Designing an antibody Fv against a bacterial cytochrome c

The target is a cytochrome c from Gammaproteobacteria, a member of the family of heme-bearing electron carriers. The site is mostly loops rich in proline, glycine and hydrophobic residues, bordered by helices that supply positive charges.

Target sequence: MNKILTLVLTLFGTVLAPTTAWSKDDPAAGAQLYTVHCTACHGANRAGIPPTFPALTDVAKRLQPAQIKEKISKGGGLMPPFSQLSAQEIDNLASYLAK

Starting antibody: VH: QVQLQQSGAELAKPGASVNLSCKASGYTFTDDYIHWVKQRPGQGLEWIGYIYPDDGLISYNQQFKDKATLTADKSSSTAYMQLSRLTYEDSSVYYCARQYTSPRTLTAYIDVWGTGTTVTVSS VL: DVLMTQIPLSLPVSLGDQASISCRSSQNLSYGLGIIGLEWYLQKPGQSPKLLIYKASNRFSGVPDRFSGSGSGTDFTLKISRVEAEDLGVYYCFQSLHSPGTFGSGTKLEIK

Here is the predicted structure of the unmutated complex.
């Protein structure tokens, strides 16, 4: 679903944001979530500090999307659960990690 | 009460392969990492790598990448290390060890070691 | 690879002496969030290694208080305030922050 979030003012070269499909994965939003929540341990380059914090550069080769989402929501090892993230936020983060 | 039971001594010829096992008990096998460590007779400790049984994440010391293959079987709570293309320099005691992890305190340490498996490579 | 330099390699003592073992890493072992990737192990003759100290200074459960660890960054020290016969063996430092994990070469604590 496309969202229209902006009141339109034609004097400012009005921006009509296209309606975004509901529940669509958004890897750019995922990258922003990664910066806020993940970089302290996994690094901005996703290289981690193995063995303590694993690299995430090839995580999609090891885990299916559902497993990545479960790992984010439930944690494991040194990784805490991210229960404060919504399902859509977790979907966006997982779509970023798949790249 | 956490225990790691390692398989018995191995005698092998140069060029062969051996498979070492490490059966875990007393904790949830998928919660923590299993490390493998080599010790030659009268020598120090060398880190081989780890496996995280929950998702199969593996990290190898590059010295051992073409020598060792780590696997884990969740259903039997057993970690394995295969050593391939054995040479006399592979004769050693091999340890498996559990790394305890706590995400709440961001703490990890290797606290439980198996008793070791002696591998002897002899013609 | 992170080089872990242990000094001394051999440490002869009399029972009751204080012992001090140094471990220096070629890279910083302190990471943010309170993480220090430095551990100390004791391997007694014929036994598997046993954990003594984690995060440079935390005694593992059951380890006597005569053992103390200190240091941060690249320089770490293990001290034994009064050596007992059960403390004899080989001591290893280990860094777990950088891949590959690396052990020091060991310090053999032995009777003079």
């Amino acid at each position: 679903m496309n969202k229209i979030l902006t009141l339109v003012l034609t004097l400012f070269g009005t921006v009509l944001a296209p309606t975004t499909a509901w529940s669509k994965d958004d890897p750019a939003a995922g990258a922003q979530l990664y910066t806020v929540h993940c970089t302290a341990c996994h690094g901005a380059n996703r290289a981690g500090i193995p063995p303590t914090f694993p690299a995430l550069t090839d995580v999609a080769k090891r885990l299916q999307p559902a497993q990545i989402k479960e790992k984010i929501s439930k944690g494991g090892g040194l990784m805490p659960p991210f229960s404060q993230l919504s399902a859509q936020e977790i979907d966006n983060l997982a779509s970023y990690l798949a790249k | 009460q956490v225990q790691l039971q390692q398989s018995g001594a191995e005698l092998a010829k140069p060029g062969a392969s051996v498979n070492l096992s490490c059966k875990a008990s007393g904790y949830t096998f998928t919660d923590d990492y299993i490390h493998w460590v080599k010790q030659r007779p009268g020598q120090g400790l060398e880190w081989i790598g780890y496996i995280y049984p929950d998702d199969g994440l593996i990290s190898y010391n590059q010295q051992f990448k073409d020598k060792a293959t780590l696997t884990a079987d969740k259903s039997s709570s057993t970690a394995y290390m295969q050593l391939s293309r054995l040479t006399y320099e592979d004769s050693s005691v091999y340890y498996c060890a559990r790394q305890y992890t706590s995400p709440r305190t961001l703490t990890a340490y290797i606290d439980v070691w198996g008793t070791g498996t002696t591998v002897t490579v002899s013609s | 690879d992170v080089l872990m330099t242990q000094i001394p390699l051999s440490l002869p003592v009399s029972l009751g002496d204080q012992a001090s073992i140094s471990c220096r890493s070629s890279q910083n072992l302190s990471y943010g969030l309170g993480i220090i990737g430095l551990e100390w192990y004791l391997q007694k003759p014929g036994q598997s290694p046993k954990l003594l100290i984690y995060k440079a200074s935390n005694r593992f459960s059951g380890v006597p208080d005569r053992f103390s660890g200190s240091g941060s960054g690249t320089d770490f020290t293990l001290k034994i305030s009064r050596v007992e016969a059960e403390d004899l063996g080989v001591y290893y430092c280990f860094q777990s922050l950088h891949s590959p994990g690396t052990f020091g070469s060991g310090t053999k604590l032995e009777i003079k």

None of these antibodies has been made or tested, so every structure and outcome is a prediction. Numbering runs sequentially along each chain, not by an antibody scheme.

At the start, heavy-chain CDR-H2 reaches from target P51 to the basic R62 and K71, and CDR-H3 lies against the target's G77–P80 loop. The light chain covers target A40 and the I49–F53 stretch. Each trial builds on the best design so far and is judged against it.

1. What heavy-chain Y50I + P103L with light-chain L97I does, basically, is cut predicted binding sharply. Heavy-chain Y50 originally hydrogen-bonds to the backbone of target P51, heavy-chain P103 nestles against target G77–P80, and light-chain L97 touches target I49. The variant cannot be placed reliably, so I can't tell which change matters. The starting design stays.

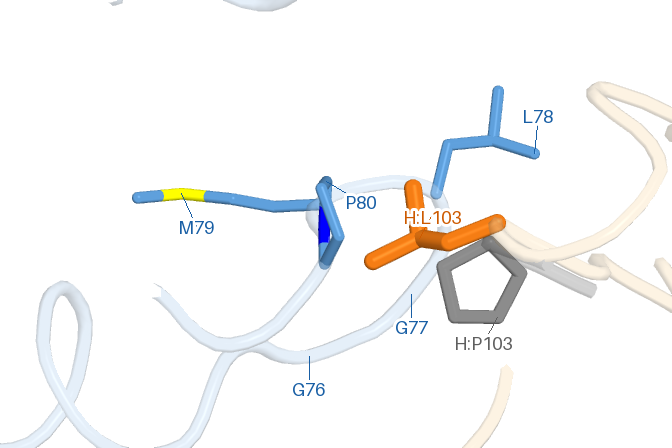
Heavy-chain P103L, overlaid on the earlier pose near target G76–P80, with the old side chain gray, the new one orange and the target residues blue. Here and below, any dashes link polar atoms that lie close in one sampled model; some don't hold up in repeat predictions, and the text doesn't count them.

2. Summary for heavy-chain Y50I + S102N + P103I: a large predicted setback, so it is dropped. Heavy-chain S102 only grazes target G77 and L78 beforehand, and the new contacts are uncertain. Losing the proline may loosen CDR-H3, since its ring restrains the backbone, but Y50I is also common to both trials.

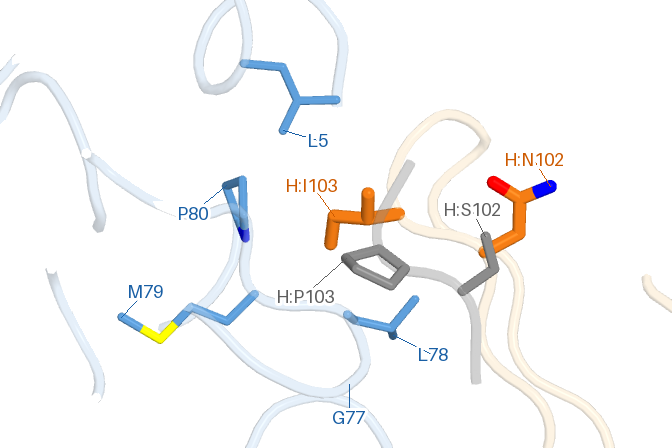
Heavy-chain S102N + P103I beside target G77, L78, M79 and P80.

3. Here's my read on heavy-chain T101S + A108K with light-chain G101M: probably a gain in predicted affinity. Heavy-chain S101 keeps target G77 but releases L78, while the long K108 holds target L78 and reaches T52. Light-chain M101 rests on target P51, where glycine made no steady contact. That added coverage may outweigh light-chain S99 losing its hold on target P50. All three mutations carry forward.

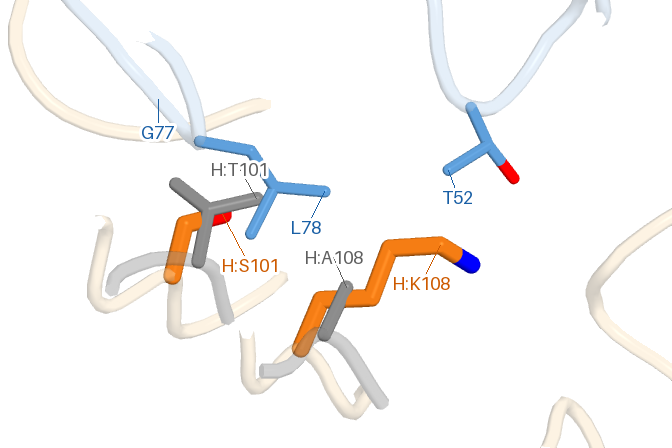
Heavy-chain T101S + A108K with target T52, G77 and L78.

4. Heavy-chain Y33W + D55Q greatly reduces predicted binding and is discarded. Heavy-chain Y33 only brushes target G77, whereas D55 lies against target L63 and forms a salt bridge with K71. No dependable pose emerges. Losing the charge is a plausible cause, though the bulky tryptophan could contribute.

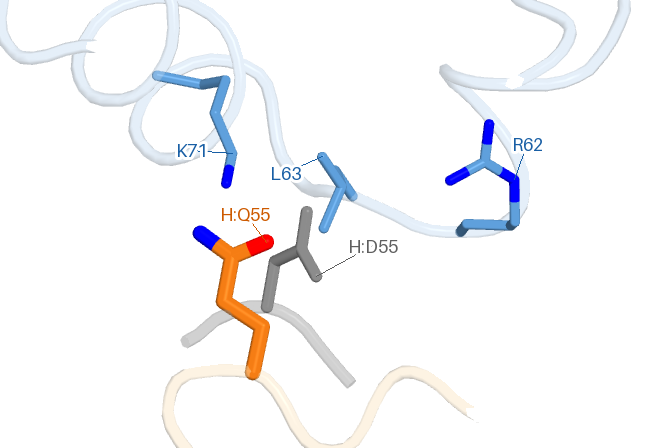
Heavy-chain D55Q near target R62, L63 and K71.

5. Summary for light-chain Y31L + S96N: a neutral change in the prediction, and not kept. Leucine retains target I49 but loses F53 and the tyrosine's hydrogen bond to the A40 backbone. Light-chain position 96 bonds to target T52 through its own backbone, so that survives the swap. Heavy-chain K108 gains a hydrogen bond to target T52, perhaps offsetting the losses.

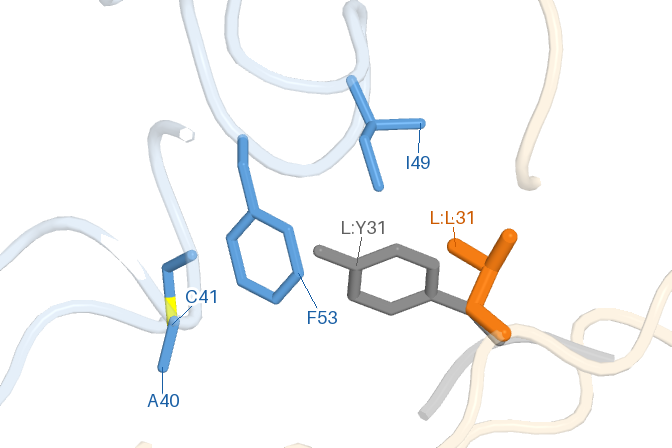
Light-chain Y31L among target A40, C41, I49 and F53.

6. My read on heavy-chain Y50R + L106R: probably a large loss in computed affinity, so neither stays. The old residues sit on target P51 and just beside L78, respectively. The variant has no trustworthy placement, but I suspect these nonpolar surfaces offer arginine little in return for shedding its water.

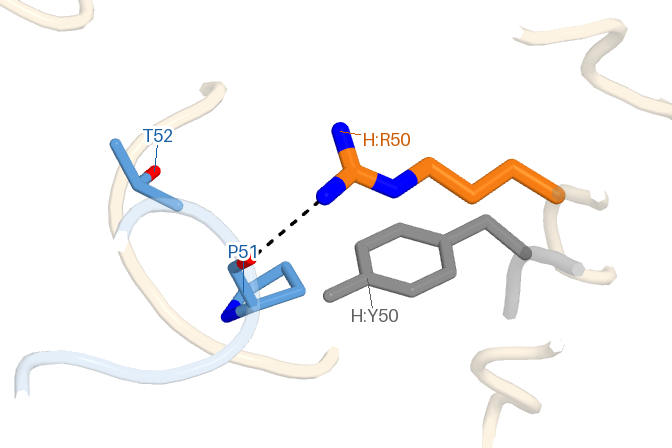
Heavy-chain Y50R next to target P51 and T52.

7. What heavy-chain L57M + S101L with light-chain H98F does is leave predicted binding about where it was. Heavy-chain L101 adds contact with target L78, and light-chain F98 reaches I49, where histidine merely skimmed P50 and P51. However, heavy-chain M57 gives up most of leucine's packing against target P54 and R62, and light-chain M101 leaves target P51. The changes seem to cancel, and none is kept.

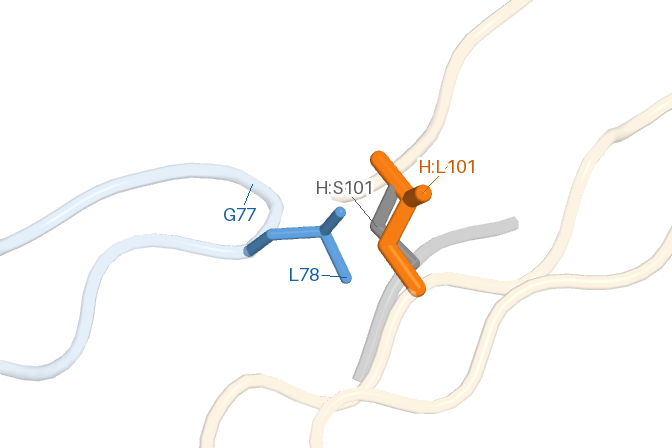
Heavy-chain S101L with target G77 and L78.

8. Summary for heavy-chain D55N + K108R: a major predicted setback, also dropped. Asparagine keeps aspartate's shape but cannot form its salt bridge to target K71, and arginine puts a broader group where lysine fits against target T52 and L78. Without a reliable pose I can't separate them, though trial 4 also points toward the lost charge.

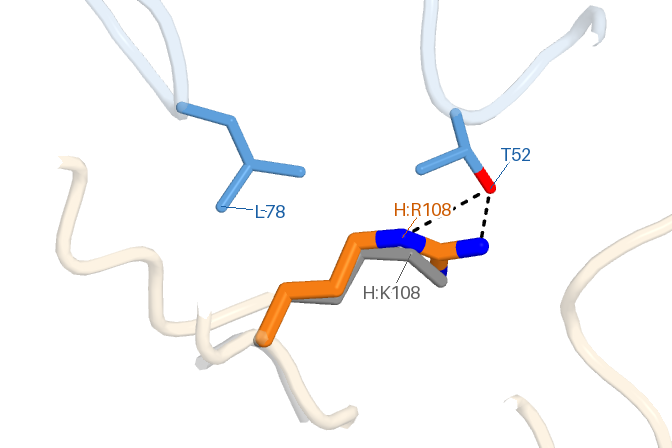
Heavy-chain K108R near target T52 and L78.

9. Here's my read on heavy-chain Y50V with light-chain M101V: probably a gain in modelled affinity, and both carry forward. Each valine still touches target P51. The tyrosine's hydrogen bond to that residue goes, as does the one from the light-chain L97 backbone to target T52, so the contacts don't explain the gain. The tyrosine is evidently dispensable, which shifts suspicion in trials 1 and 2 toward replacing heavy-chain P103.

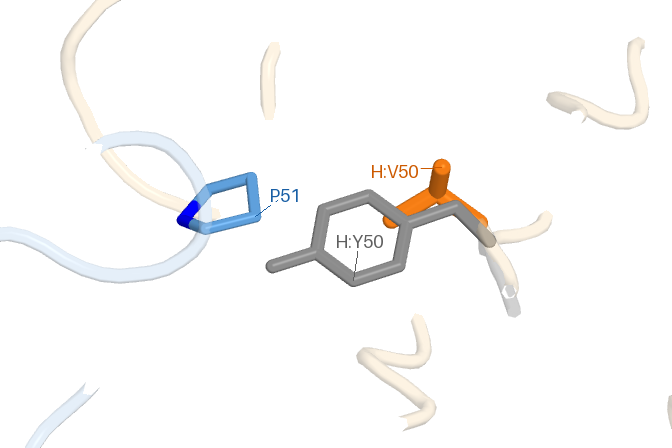
Heavy-chain Y50V beside target P51.

10. Heavy-chain Y52A + L57F weakens predicted binding severely and is set aside. Heavy-chain Y52 lies on target G76 and hydrogen-bonds to the G77 backbone, and alanine reaches neither. The phenylalanine adds target P51 to leucine's contacts, while heavy-chain D55 loses its packing against target K71. Glycines leave their backbone exposed to a flat ring, so I suspect the missing tyrosine most.

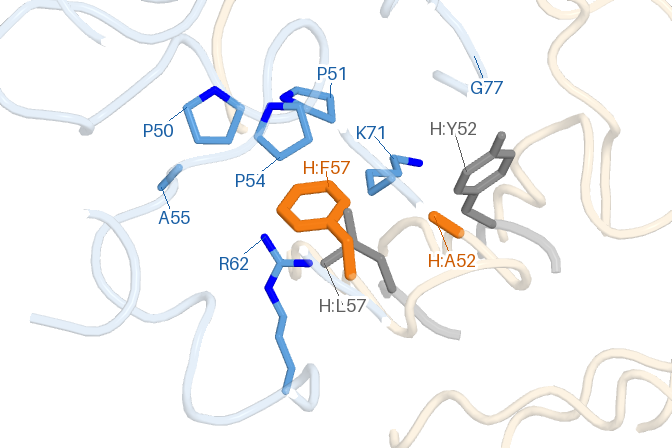
Heavy-chain Y52A + L57F with target P51, P54, R62, K71 and G77.

11. Summary for heavy-chain D55E + K108E with light-chain Y31V: a large computed setback, not retained. Beforehand, heavy-chain D55 pairs with target R62 and K71, heavy-chain K108 hydrogen-bonds to target T52, and light-chain Y31 meets target A40, I49 and F53. The new arrangement is uncertain. Glutamate may be too long at heavy-chain 55, or the charge reversal at 108 may be responsible.

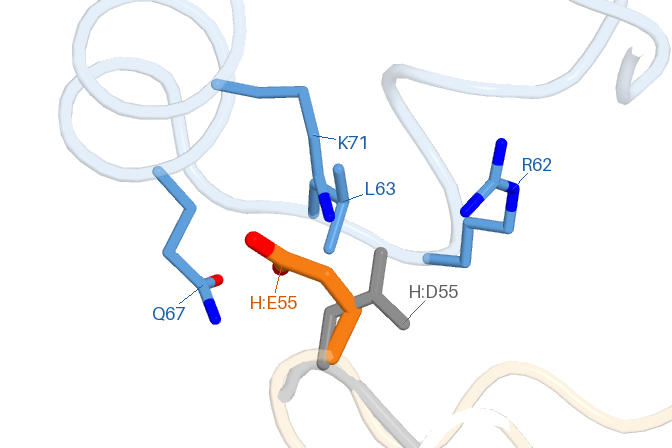
Heavy-chain D55E, overlaid on the earlier pose near target R62, L63, Q67 and K71.

12. My read on heavy-chain V50W + L57Y with light-chain I35F: probably a steep loss in predicted affinity, so all are dropped. Tryptophan stays on target P51, tyrosine keeps R62 but loses P54, and phenylalanine touches T52 as well as F53. Elsewhere, heavy-chain Y52 slips off target G76 and light-chain Y31 loses its bond to target A40. Despite some new packing, the larger rings may be shifting the interface out of register.

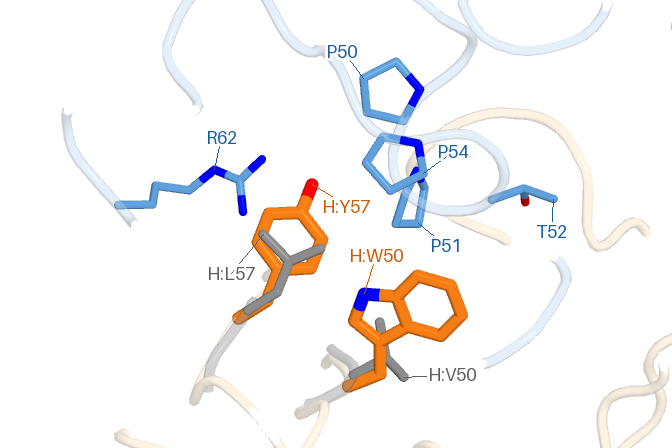
Heavy-chain V50W + L57Y with target P50, P51, T52, P54 and R62.

13. What heavy-chain D55R + L57K with light-chain S99N does, basically, is reduce expected binding drastically, and it is discarded. Positive charges replace the aspartate paired with target R62 and K71 and the leucine lying on P54 and R62. Repulsion is the natural inference, although there is no dependable pose to check. Light-chain S99 had only glancing contact with target P50 and P51.

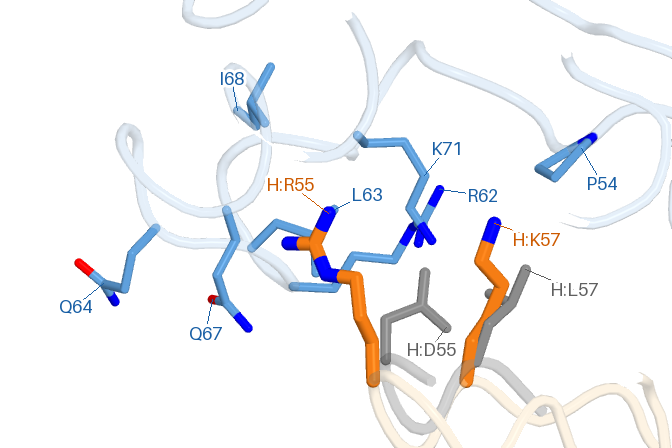
Heavy-chain D55R + L57K, overlaid on the earlier pose near target P54, R62, L63 and K71.

14. Summary for heavy-chain L106I with light-chain G32K + V101M: a predicted improvement, and all carry forward. Isoleucine skims target F53 as well as L78, lysine brushes T39 and A40 where glycine had no steady contact, and the restored methionine stays on P51. Heavy-chain S59 also settles against target P51, while light-chain Y31 and S96 lose hydrogen bonds to target A40 and T52, respectively. These mixed changes don't clearly explain the gain.

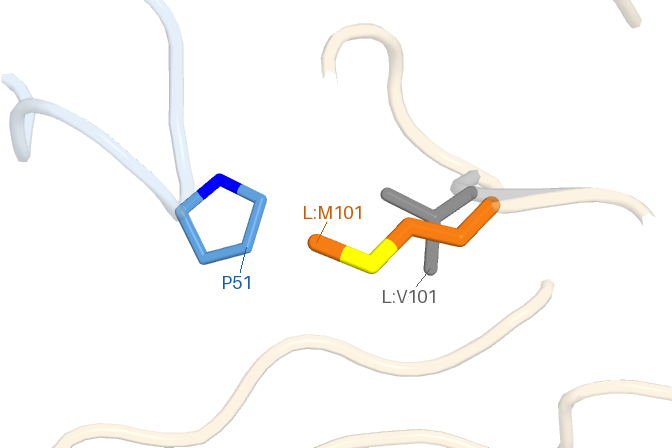
Light-chain V101M beside target P51.

15. Here's my read on heavy-chain Q99E with light-chain L29V + L33N: probably a gain in predicted affinity, and the set is kept. Light-chain L33 simply rests on target A40, whereas N33 hydrogen-bonds to its backbone and touches F53. Heavy-chain S101 gains a bond to the target G77 backbone and contact with L78, and heavy-chain P103 picks up target M79. The asparagine is the most visible candidate, but the other two mutations, with no steady target contact, could help by shaping the loops.

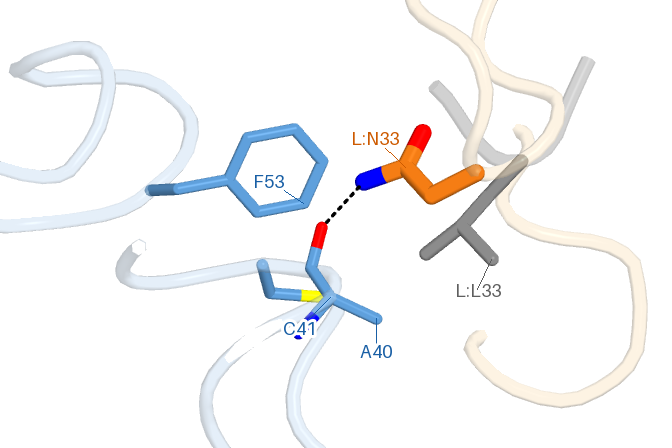
Light-chain L33N with target A40, C41 and F53.

16. Heavy-chain Y52F + S101N with light-chain M101I lowers predicted binding sharply and is dropped. Both heavy-chain replacements keep their packing but lose their hydrogen bonds to the target G77 backbone, suggesting that the hydroxyls matter. Light-chain I101 and heavy-chain S59 also come away from target P51, and the bond to target A40 passes from light-chain N33 to Y31, so the cause may be shared.

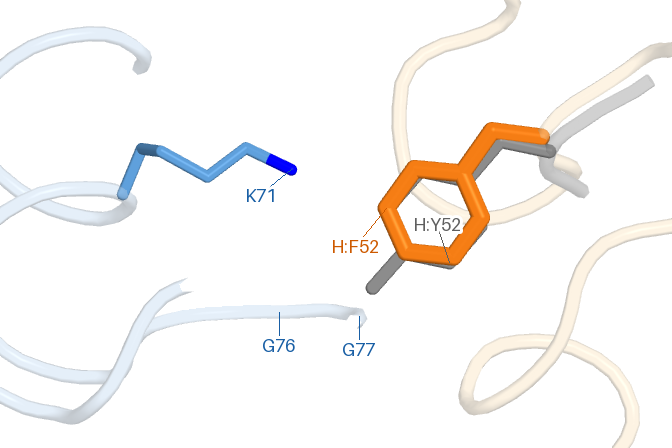
Heavy-chain Y52F near target K71, G76 and G77.

17. Summary for heavy-chain Y52L + D54L + L57F: a large predicted setback, not kept. The tyrosine's hold on target G76 and G77 disappears, along with the aspartate's salt bridges to K71 and K74, and both leucines merely graze K71. Phenylalanine trades target R62 for P51. Heavy-chain S101 and light-chain N33 also lose their bonds to the target backbone, and new contacts around target P50 and P51 apparently cannot compensate.

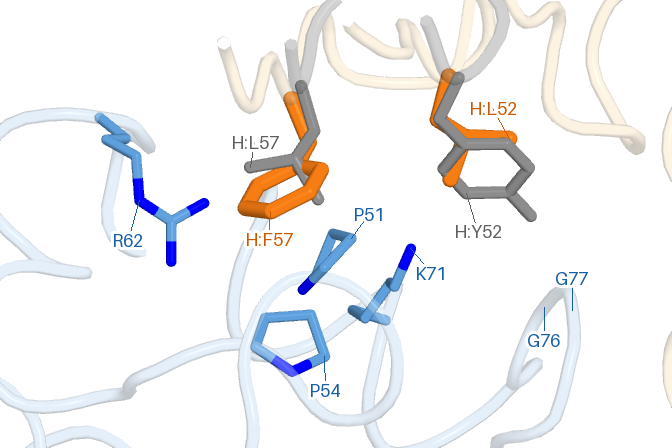
Heavy-chain Y52L + L57F with target P51, P54, R62, K71, G76 and G77.

The best design overall comes from trial 15. It is predicted to bind far better than the start, with a confidently modelled interface, and carries heavy-chain Y50V + Q99E + T101S + L106I + A108K and light-chain L29V + G32K + L33N + G101M.

Final antibody: VH: QVQLQQSGAELAKPGASVNLSCKASGYTFTDDYIHWVKQRPGQGLEWIGVIYPDDGLISYNQQFKDKATLTADKSSSTAYMQLSRLTYEDSSVYYCAREYSSPRTITKYIDVWGTGTTVTVSS VL: DVLMTQIPLSLPVSLGDQASISCRSSQNVSYKNGIIGLEWYLQKPGQSPKLLIYKASNRFSGVPDRFSGSGSGTDFTLKISRVEAEDLGVYYCFQSLHSPMTFGSGTKLEIK

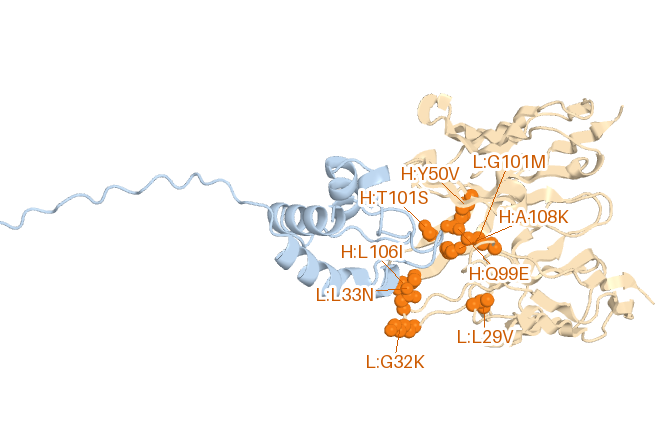
The final complex, with the target pale blue, the antibody pale orange and side chains that differ from the start as orange spheres.

Because mutations always come in groups here, the preferences at single positions are inferences. The predictions favor aspartates at heavy-chain 54 and 55, facing the basic patch around target K71. Along the target's G76–P80 loop, they favor heavy-chain Y52 and S101 for hydrogen bonds to the backbone, with P103 and K108 covering target L78. Target P51 seems to suit moderate nonpolar side chains: valine at heavy-chain 50 and methionine or valine at light-chain 101. Heavy-chain L57 covers target P54 and R62, light-chain N33 offers an amide to the target A40 backbone, and light-chain Y31, I35 and L97 provide hydrophobic cover for target I49 and F53.

The predictions argue against removing or reversing the CDR-H2 negative charges, replacing heavy-chain Y52 or P103, putting arginine or tryptophan at heavy-chain 50, or placing an aromatic ring at heavy-chain 57.